The binder covers a patch of helices and neighbouring strands on a NIPSNAP domain-containing protein from Bacillales, a surface that mixes hydrophobic and charged side chains. Every complex described here is a model, and every outcome is a prediction rather than a measurement.

The target sequence: MIYRRKMYRVSPRIIDDFNLHFNQTLLPTQLKYGSRLVGRWMTTHADGEVEVFAIWEYDSFEEYERIEANVRGDEAHVKRVQDWYGKWGGRENLKEHFYHIDQDFIDTTVT

The starting antibody Fv: VH: QVQLVQSGAEVKKPGASVKVSCKASGYTFTNSFINWMRQAPGQGLEWMGWIYTSGGYKTYADKFQGRVTFTLDTSISTAYMELSRLRSDDTAVYYCARDENYGYNPFAYWGQGTLVTVSS VL: DVVMTQSPLSLPVTLGQPASISCRSSQSLFTNDIGRGLHWYLQKPGQSPQLLIYLEFYRASGVPDRFSGSGSGTDFTLKISRVEAEDVGVYYCMQGVQLPLTFGQGTKLEIK

Folding the sequences together gives this model.
Amino acid sequence: MIYRRKMYRVSPRIIDDFNLHFNQTLLPTQLKYGSRLVGRWMTTHADGEVEVFAIWEYDSFEEYERIEANVRGDEAHVKRVQDWYGKWGGRENLKEHFYHIDQDFIDTTVT
Amino acid sequence: QVQLVQSGAEVKKPGASVKVSCKASGYTFTNSFINWMRQAPGQGLEWMGWIYTSGGYKTYADKFQGRVTFTLDTSISTAYMELSRLRSDDTAVYYCARDENYGYNPFAYWGQGTLVTVSS
Amino acid sequence: DVVMTQSPLSLPVTLGQPASISCRSSQSLFTNDIGRGLHWYLQKPGQSPQLLIYLEFYRASGVPDRFSGSGSGTDFTLKISRVEAEDVGVYYCMQGVQLPLTFGQGTKLEIK
């Protein structure tokens, strides 16, 4: 059992649409290929920037890699993501709203 | 400052194994990927695989599966790459590199390279 | 595997002139993971590769602003607005989007 933490810092202008994109496009495809979401949360910082993070659970690192490959190979999913990028003026413009993006693999402390 | 210092050049005969070390200093070793690349003389770069420094999760490129092993000694902030059943076409400079960020970012820091020569 | 094809493979340039290097992928590098992308490295003579541009557009720390990256999908470009003597070396693109990670063949930049 492994846990993946994904972290974002984003502009307040994109947060509502980013959350909608996650719920309508990203999450359903992840679930289709076997990812399990522990949760996804947000908080707004004093400077107006929005922190978003999620924790995903996988049976193994190999299973995580297999799922990511399957998600990348889903042509209908890729098309929906491309359309969302296009809505924001393409990848370069979209990235102006993503101030920080990280991930790591973390351990549970619960036995 | 982050540094990756590799072990010295090696000369091996066909059929032998080689183990290259990559020692990190200047920052915390854990929670990152160490990547291994090689570069044959006069040729381009080839990715061999990676290992995550917390828990030892690893992926080998298919070409090297079965001949390469990545290991860690976290007590001395060191990653190792071992390549077995060496052939003359394994002659190359071997590099370790790490991401500055958690497993997605490019290879920001590279070791100095280790020349491995396989000859009879 | 994603094949990365660079052009030109050899690039003689007069000092102070612009240079442009193309990188093309056999499959789209489009990804749902914004943190993955296309990167550029410079390997100066006798040295290890060094990161130059990451995620198509961003200069690595200490890289002069005469270097710029652009592109998306399958077509990517590295530009040097005014070539200096210290820019000599082999330039590689690398895709970090899917495994195995793959490099282009390299572009050797030389001063005429």
């Amino acid at each position: 059992m492994i846990y993946r933490r994904k972290m974002y810092r984003v502009s307040p202008r994109i947060i509502d649409d980013f959350n909608l994109h996650f719920n309508q496009t990203l999450l359903p495809t992840q679930l289709k290929y076997g990812s399990r979401l522990v949760g996804r949360w947000m908080t707004t910082h004093a400077d107006g920037e929005v922190e978003v993070f999620a924790i995903w659970e996988y049976d193994s690192f190999e299973e995580y890699e297999r799922i990511e490959a399957n998600v990348r190979g889903d042509e209908a999913h890729v098309k929906r993501v491309q359309d969302w990028y296009g809505k924001w003026g393409g990848r370069e413009n979209l990235k102006e709203h993503f101030y920080h993006i990280d991930q790591d693999f973390i351990d549970t402390t619960v036995t | 400052q982050v540094q990756l210092v590799q072990s010295g050049a090696e000369v091996k005969k066909p059929g032998a194994s080689v183990k290259v070390s990559c020692k990190a200093s200047g920052y915390t070793f854990t929670n990152s990927f160490i990547n291994w690349m090689r570069q044959a003389p006069g040729q381009g770069l080839e990715w061999m695989g990676w290992i995550y420094t917390s828990g030892g999760y690893k992926t080998y490129a298919d070409k090297f599966q079965g001949r390469v092993t990545f290991t860690l000694d976290t007590s001395i902030s060191t990653a190792y790459m071992e390549l077995s059943r060496l052939r003359s076409d394994d002659t190359a400079v071997y590099y370790c590199a790490r991401d500055e960020n958690y497993g997605y970012n490019p290879f920001a820091y590279w070791g100095q390279g280790t020349l491995v020569t396989v000859s009879s | 595997d994603v094949v990365m094809t660079q052009s030109p493979l050899s690039l003689p340039v007069t000092l102070g002139q612009p240079a442009s290097i193309s990188c093309r992928s056999s499959q789209s590098l489009f990804t749902n993971d914004i943190g993955r992308g296309l990167h550029w490295y410079l390997q100066k003579p006798g040295q290890s590769p060094q990161l130059l541009i990451y995620l198509e557009f961003y200069r690595a720390s200490g890289v002069p602003d005469r270097f710029s990256g652009s592109g998306s999908g399958t077509d990517f470009t590295l530009k040097i607005s005014r070539v200096e003597a210290e820019d000599v070396g082999v330039y590689y693109c690398m895709q970090g989007v899917q495994l195995p990670l793959t490099f282009g063949q390299g572009t050797k930049l030389e001063i005429k």

Binder residues carry H: for the heavy chain or L: for the light chain, and target residues have no prefix. Numbering is sequential along each chain. Each mutant is built on the incumbent, the best design so far, and compared with it.

## Light 34 and 58

What does L:I34L + L:Y58R do to the starting design? The predicted effect is positive, and this mutant becomes the incumbent. In CDR-L1, leucine keeps isoleucine's contacts with L94, K95, F98 and I101, adds packing against Y85 and R91, and moves a backbone hydrogen bond from R91 to K95. In CDR-L2, arginine bonds to the backbone of K95, where tyrosine only rests against that residue. Either mutation could be responsible.

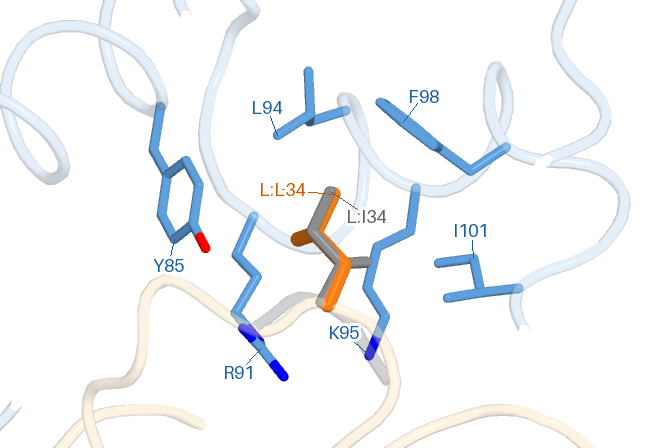
L:I34L among Y85, R91, L94, K95, F98 and I101, with the old side chain gray, the new one orange and target residues blue. In every panel, a dashed line is a polar contact in that particular model; the text counts only contacts that most of the models share.

## Light 30 and 37

How does the larger pair L:F30W + L:G37Q fare? Its predicted effect is strongly negative. L:F30 lies against helical V78, V81, Q82 and Y85, while L:G37 grazes R91. The mutant cannot be placed reliably, so crowding is only a guess.

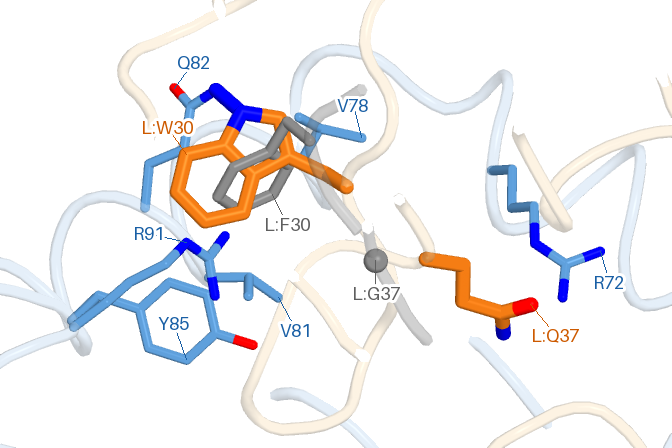
L:F30W + L:G37Q with R72, V78, V81, Q82, Y85 and R91.

## Heavy 57 and light 33

What about H:Y57N + L:D33Y? The prediction is strongly negative. The mutations remove a ring that contacts I2 and F61 and a carboxylate that pairs with K6. Modelling yields no dependable complex to show what the replacements do.

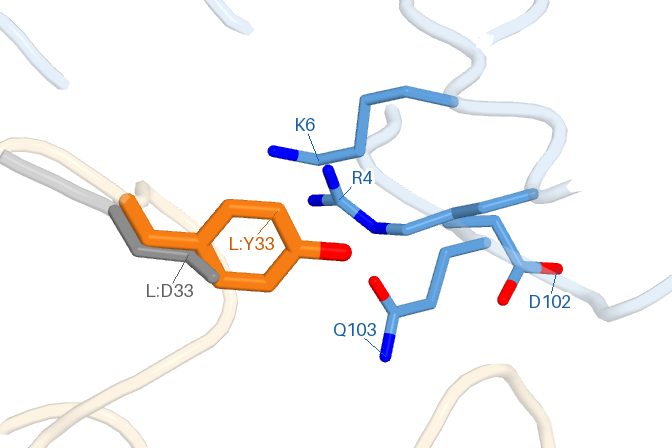
L:D33Y laid onto the earlier pose, beside R4, K6, D102 and Q103.

## Heavy 57 and 102

Does replacing two tyrosines through H:Y57V + H:Y102K matter? The predicted effect is neutral, and the incumbent stays. Valine keeps F61 but loses I2, while lysine, like tyrosine, only skims D102, Q103 and D104. Elsewhere, hydrogen bonds to E65 and R72 disappear and L:D33 gains a salt bridge with R4. Neither tyrosine appears essential.

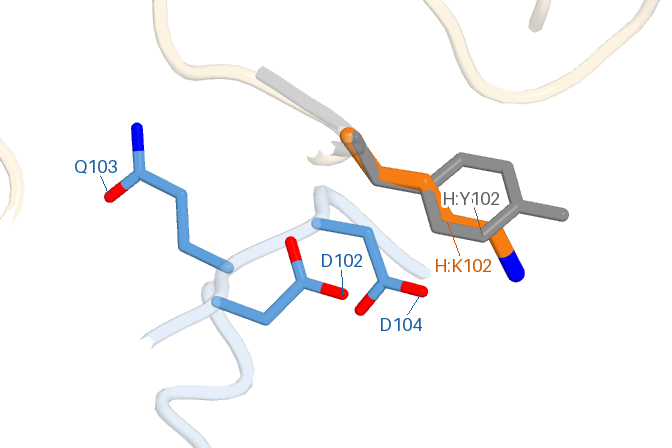
H:Y102K beside D102, Q103 and D104.

## Heavy 102 and light 32

What follows from H:Y102F + L:N32D? A positive predicted effect makes this the new incumbent. Phenylalanine still only brushes the strand, and aspartate keeps asparagine's packing with L26 and V81 and its hydrogen bond to H77. These nearly unchanged contacts do not explain the gain.

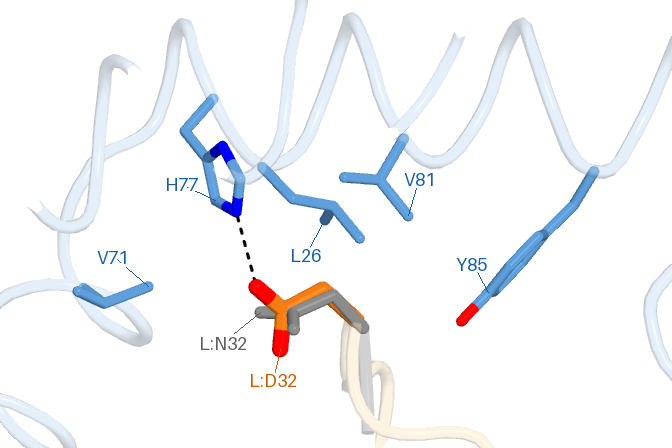
L:N32D with L26, V71, H77, V81 and Y85.

## Heavy 54 and 57

What do two histidines in CDR-H2, H:S54H + H:Y57H, bring? The predicted effect is positive, and both are carried forward. Serine has no stable partner, whereas H:H54 rests against D107 and hydrogen bonds to it. H:H57 retains F61 but not I2, and elsewhere L:D32 gains a backbone bond to Y85. Reaching D107 plausibly helps, though its share is not isolated.

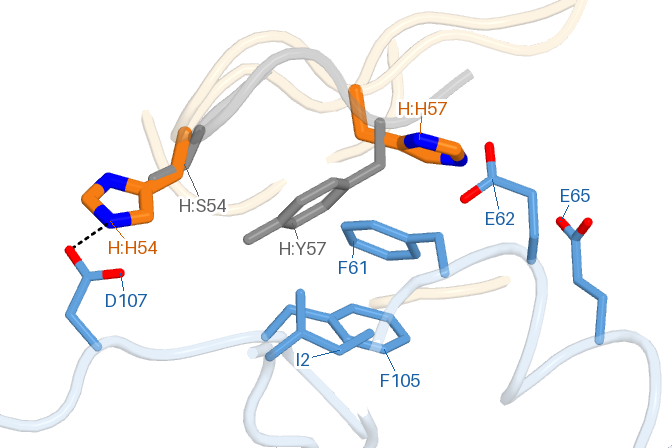
H:S54H + H:Y57H with I2, F61, E62, E65, F105 and D107.

## Phenylalanines at light 34 and 58

How does the target receive L:L34F + L:R58F? The effect is predicted to be strongly negative. L:F34 reaches W84, K95 and I101 but leaves R91, and L:F58 lacks the bond that arginine now makes to the F98 backbone. L:F30 and L:D32 both lose contacts with Y85, suggesting that added bulk disturbs the loop.

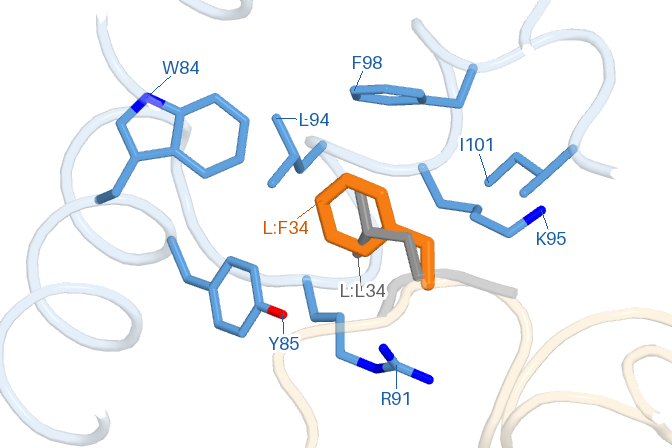
L:L34F among W84, Y85, R91, L94, K95, F98 and I101.

## Light 35 and 99

What happens with L:G35W + L:L99H? This pair has a strongly negative predicted effect. Tryptophan settles against I101, which glycine hardly reaches, and position 99 stays marginal to E65. However, the incumbent's backbone bond between H:F102 and Q103 goes, as does the bond from L:R36 to Y64. The loop may need glycine's small size or flexibility.

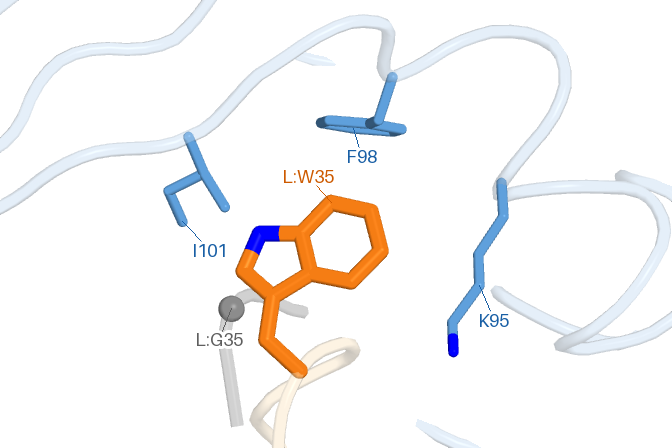
L:G35W beside K95, F98 and I101.

## Heavy 103 and light 33

Where does H:G103H + L:D33H land? On the negative side, by prediction. H:H103 bonds to the Q103 backbone, but H:F102 loses its own bond there. L:H33 exchanges the K6 salt bridge for hydrogen bonds to K6 and Q103, perhaps a poor substitute for a complementary charge.

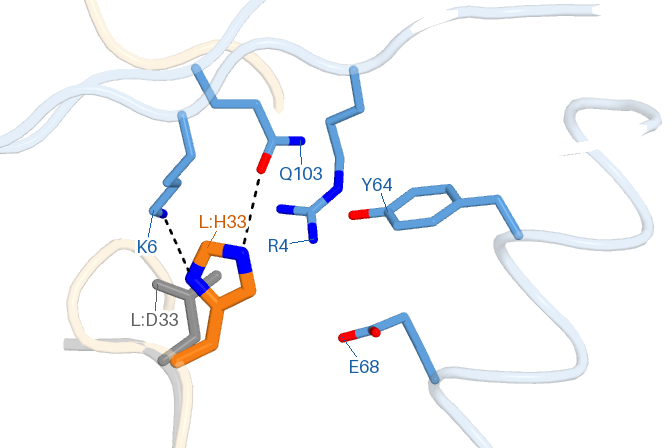
L:D33H with R4, K6, Y64, E68 and Q103.

## Heavy 57 and light 32

What if H:H57Y + L:D32N restores two starting residues? The predicted effect is negative. Tyrosine recovers I2, and asparagine removes a like charge near E68, but the backbone bond from position 32 to Y85 is lost. At least one of H:H57 and L:D32 therefore seems to contribute.

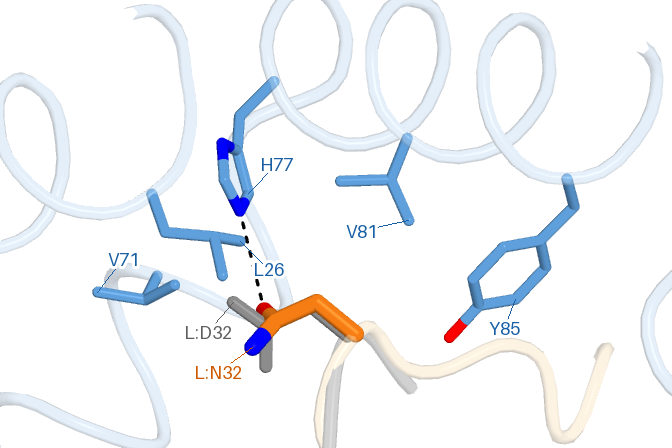
L:D32N with L26, V71, H77, V81 and Y85.

## Heavy 54 and light 58

How does H:H54Y + L:R58D, with its charge reversal, turn out? The prediction is negative. Tyrosine preserves the D107 contacts, and aspartate forms a salt bridge with K95 while giving up the F98 backbone bond. The bridge from L:D33 to K6 and backbone bonds to Q103 and Y85 also vanish, which may outweigh the new pairing.

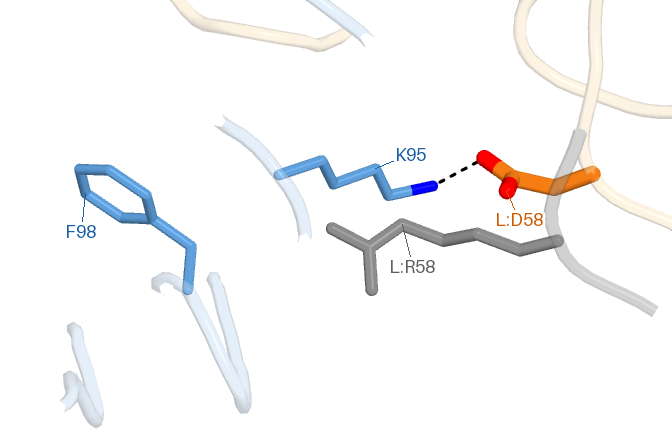
L:R58D beside K95 and F98.

## Light 33 and 36

What comes of removing two charges with L:D33G + L:R36N? A large negative effect is predicted. Glycine cannot pair with K6, and asparagine only grazes R91, losing arginine's hydrogen bond to Y64 and backbone bond to R91. The binder shifts, suggesting that one or both original residues help position it.

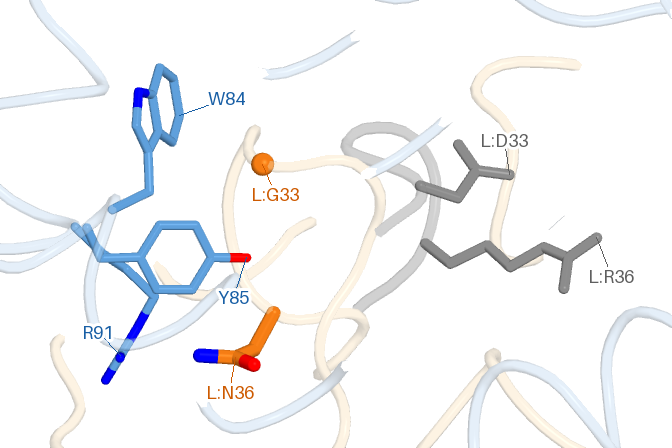
L:D33G + L:R36N near W84, Y85 and R91, with the old binder laid onto the new pose.

## Heavy 104 and light 34

And H:Y104I + L:L34G? Here the predicted effect is strongly negative. Isoleucine contacts I101 and D102 as well as tyrosine's partner Q103. Glycine makes backbone bonds to Y85 and R91 but surrenders leucine's packing against them and against L94 and F98. The binder moves, possibly because that hydrophobic patch is left unfilled.

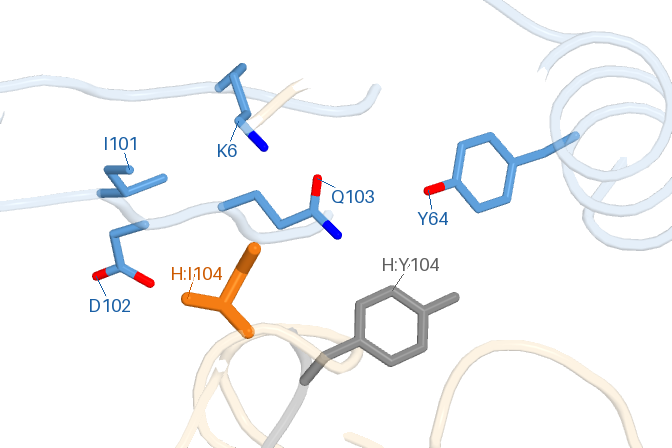
H:Y104I with K6, Y64, I101, D102 and Q103.

## Heavy 52 and light 55

What do the two aspartates of H:Y52D + L:L55D do? Their predicted effect is strongly negative. H:Y52 lies against F105 and bonds to its backbone, whereas aspartate finds no lasting contact. L:D55 trades a glancing contact with R91 for a backbone bond to K95, apparently too little compensation.

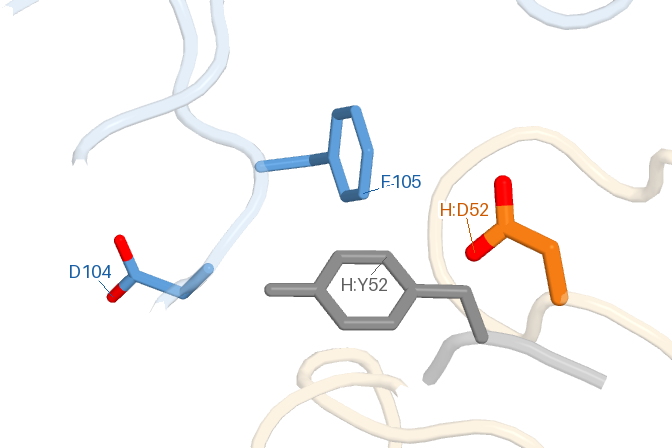
H:Y52D beside D104 and F105.

## Light 33 and 58

What is the result of exchanging charges for rings in L:D33W + L:R58Y? It is predicted to be strongly negative. Tryptophan abandons K6 for R91, L94, K95, F98 and I101, much of the patch that L:L34 covers in the incumbent. Tyrosine keeps K95 but loses the F98 bond, and L:F30 separates from Q82 and Y85. The new packing seems to displace established contacts.

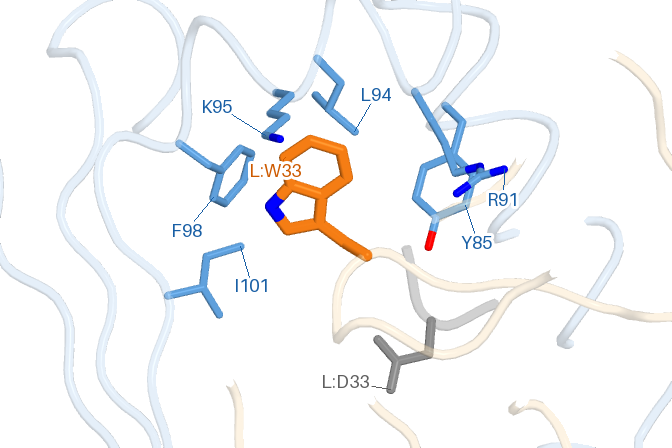
L:D33W among Y85, R91, L94, K95, F98 and I101, with the old binder laid onto the new pose.

## What this target favors

The best design carries H:S54H + H:Y57H + H:Y102F + L:N32D + L:I34L + L:Y58R. Relative to the start, the predicted effect is strongly positive, and the interface is modelled with confidence.

Its sequence: VH: QVQLVQSGAEVKKPGASVKVSCKASGYTFTNSFINWMRQAPGQGLEWMGWIYTHGGHKTYADKFQGRVTFTLDTSISTAYMELSRLRSDDTAVYYCARDENFGYNPFAYWGQGTLVTVSS VL: DVVMTQSPLSLPVTLGQPASISCRSSQSLFTDDLGRGLHWYLQKPGQSPQLLIYLEFRRASGVPDRFSGSGSGTDFTLKISRVEAEDVGVYYCMQGVQLPLTFGQGTKLEIK

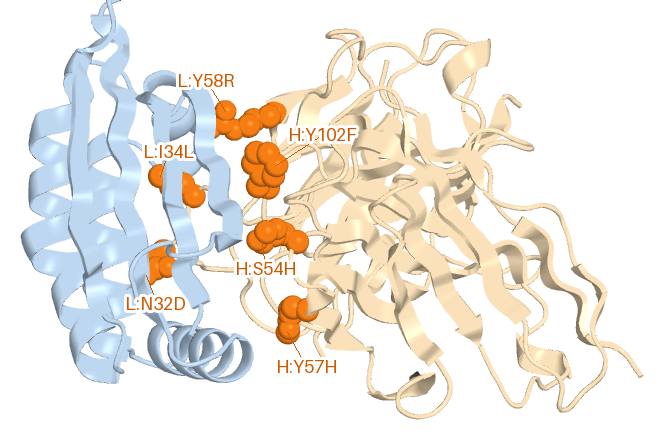
The final complex, with the target pale blue, the binder pale orange and side chains that differ from the start as orange spheres.

Because the mutations come in pairs, preferences at single positions are inferences. The predictions favor an interface centred on CDR-L1: aromatic L:F30 against the helix bearing V81 and Y85, medium-sized hydrophobic L:L34 against L94 and F98, and acidic L:D33 opposite K6. L:D32 supplies hydrogen bonds to H77 and Y85, while the long arginines L:R36 and L:R58 reach Y64 and the F98 backbone.

On the heavy chain, they favor aromatic H:Y52 on F105, a hydrogen-bonding ring at H:54 beside D107, and H:Y104 and the H:F102 backbone against Q103. The side chains at H:57 and H:102 appear more tolerant, with histidine and phenylalanine in the best design.

They disfavor extra bulk in CDR-L1, glycine in place of its contacting side chains, and loss of the charge at L:33 or the arginine at L:58. A new contact generally fares poorly when it costs the established bonds to K6, Y85 or Q103.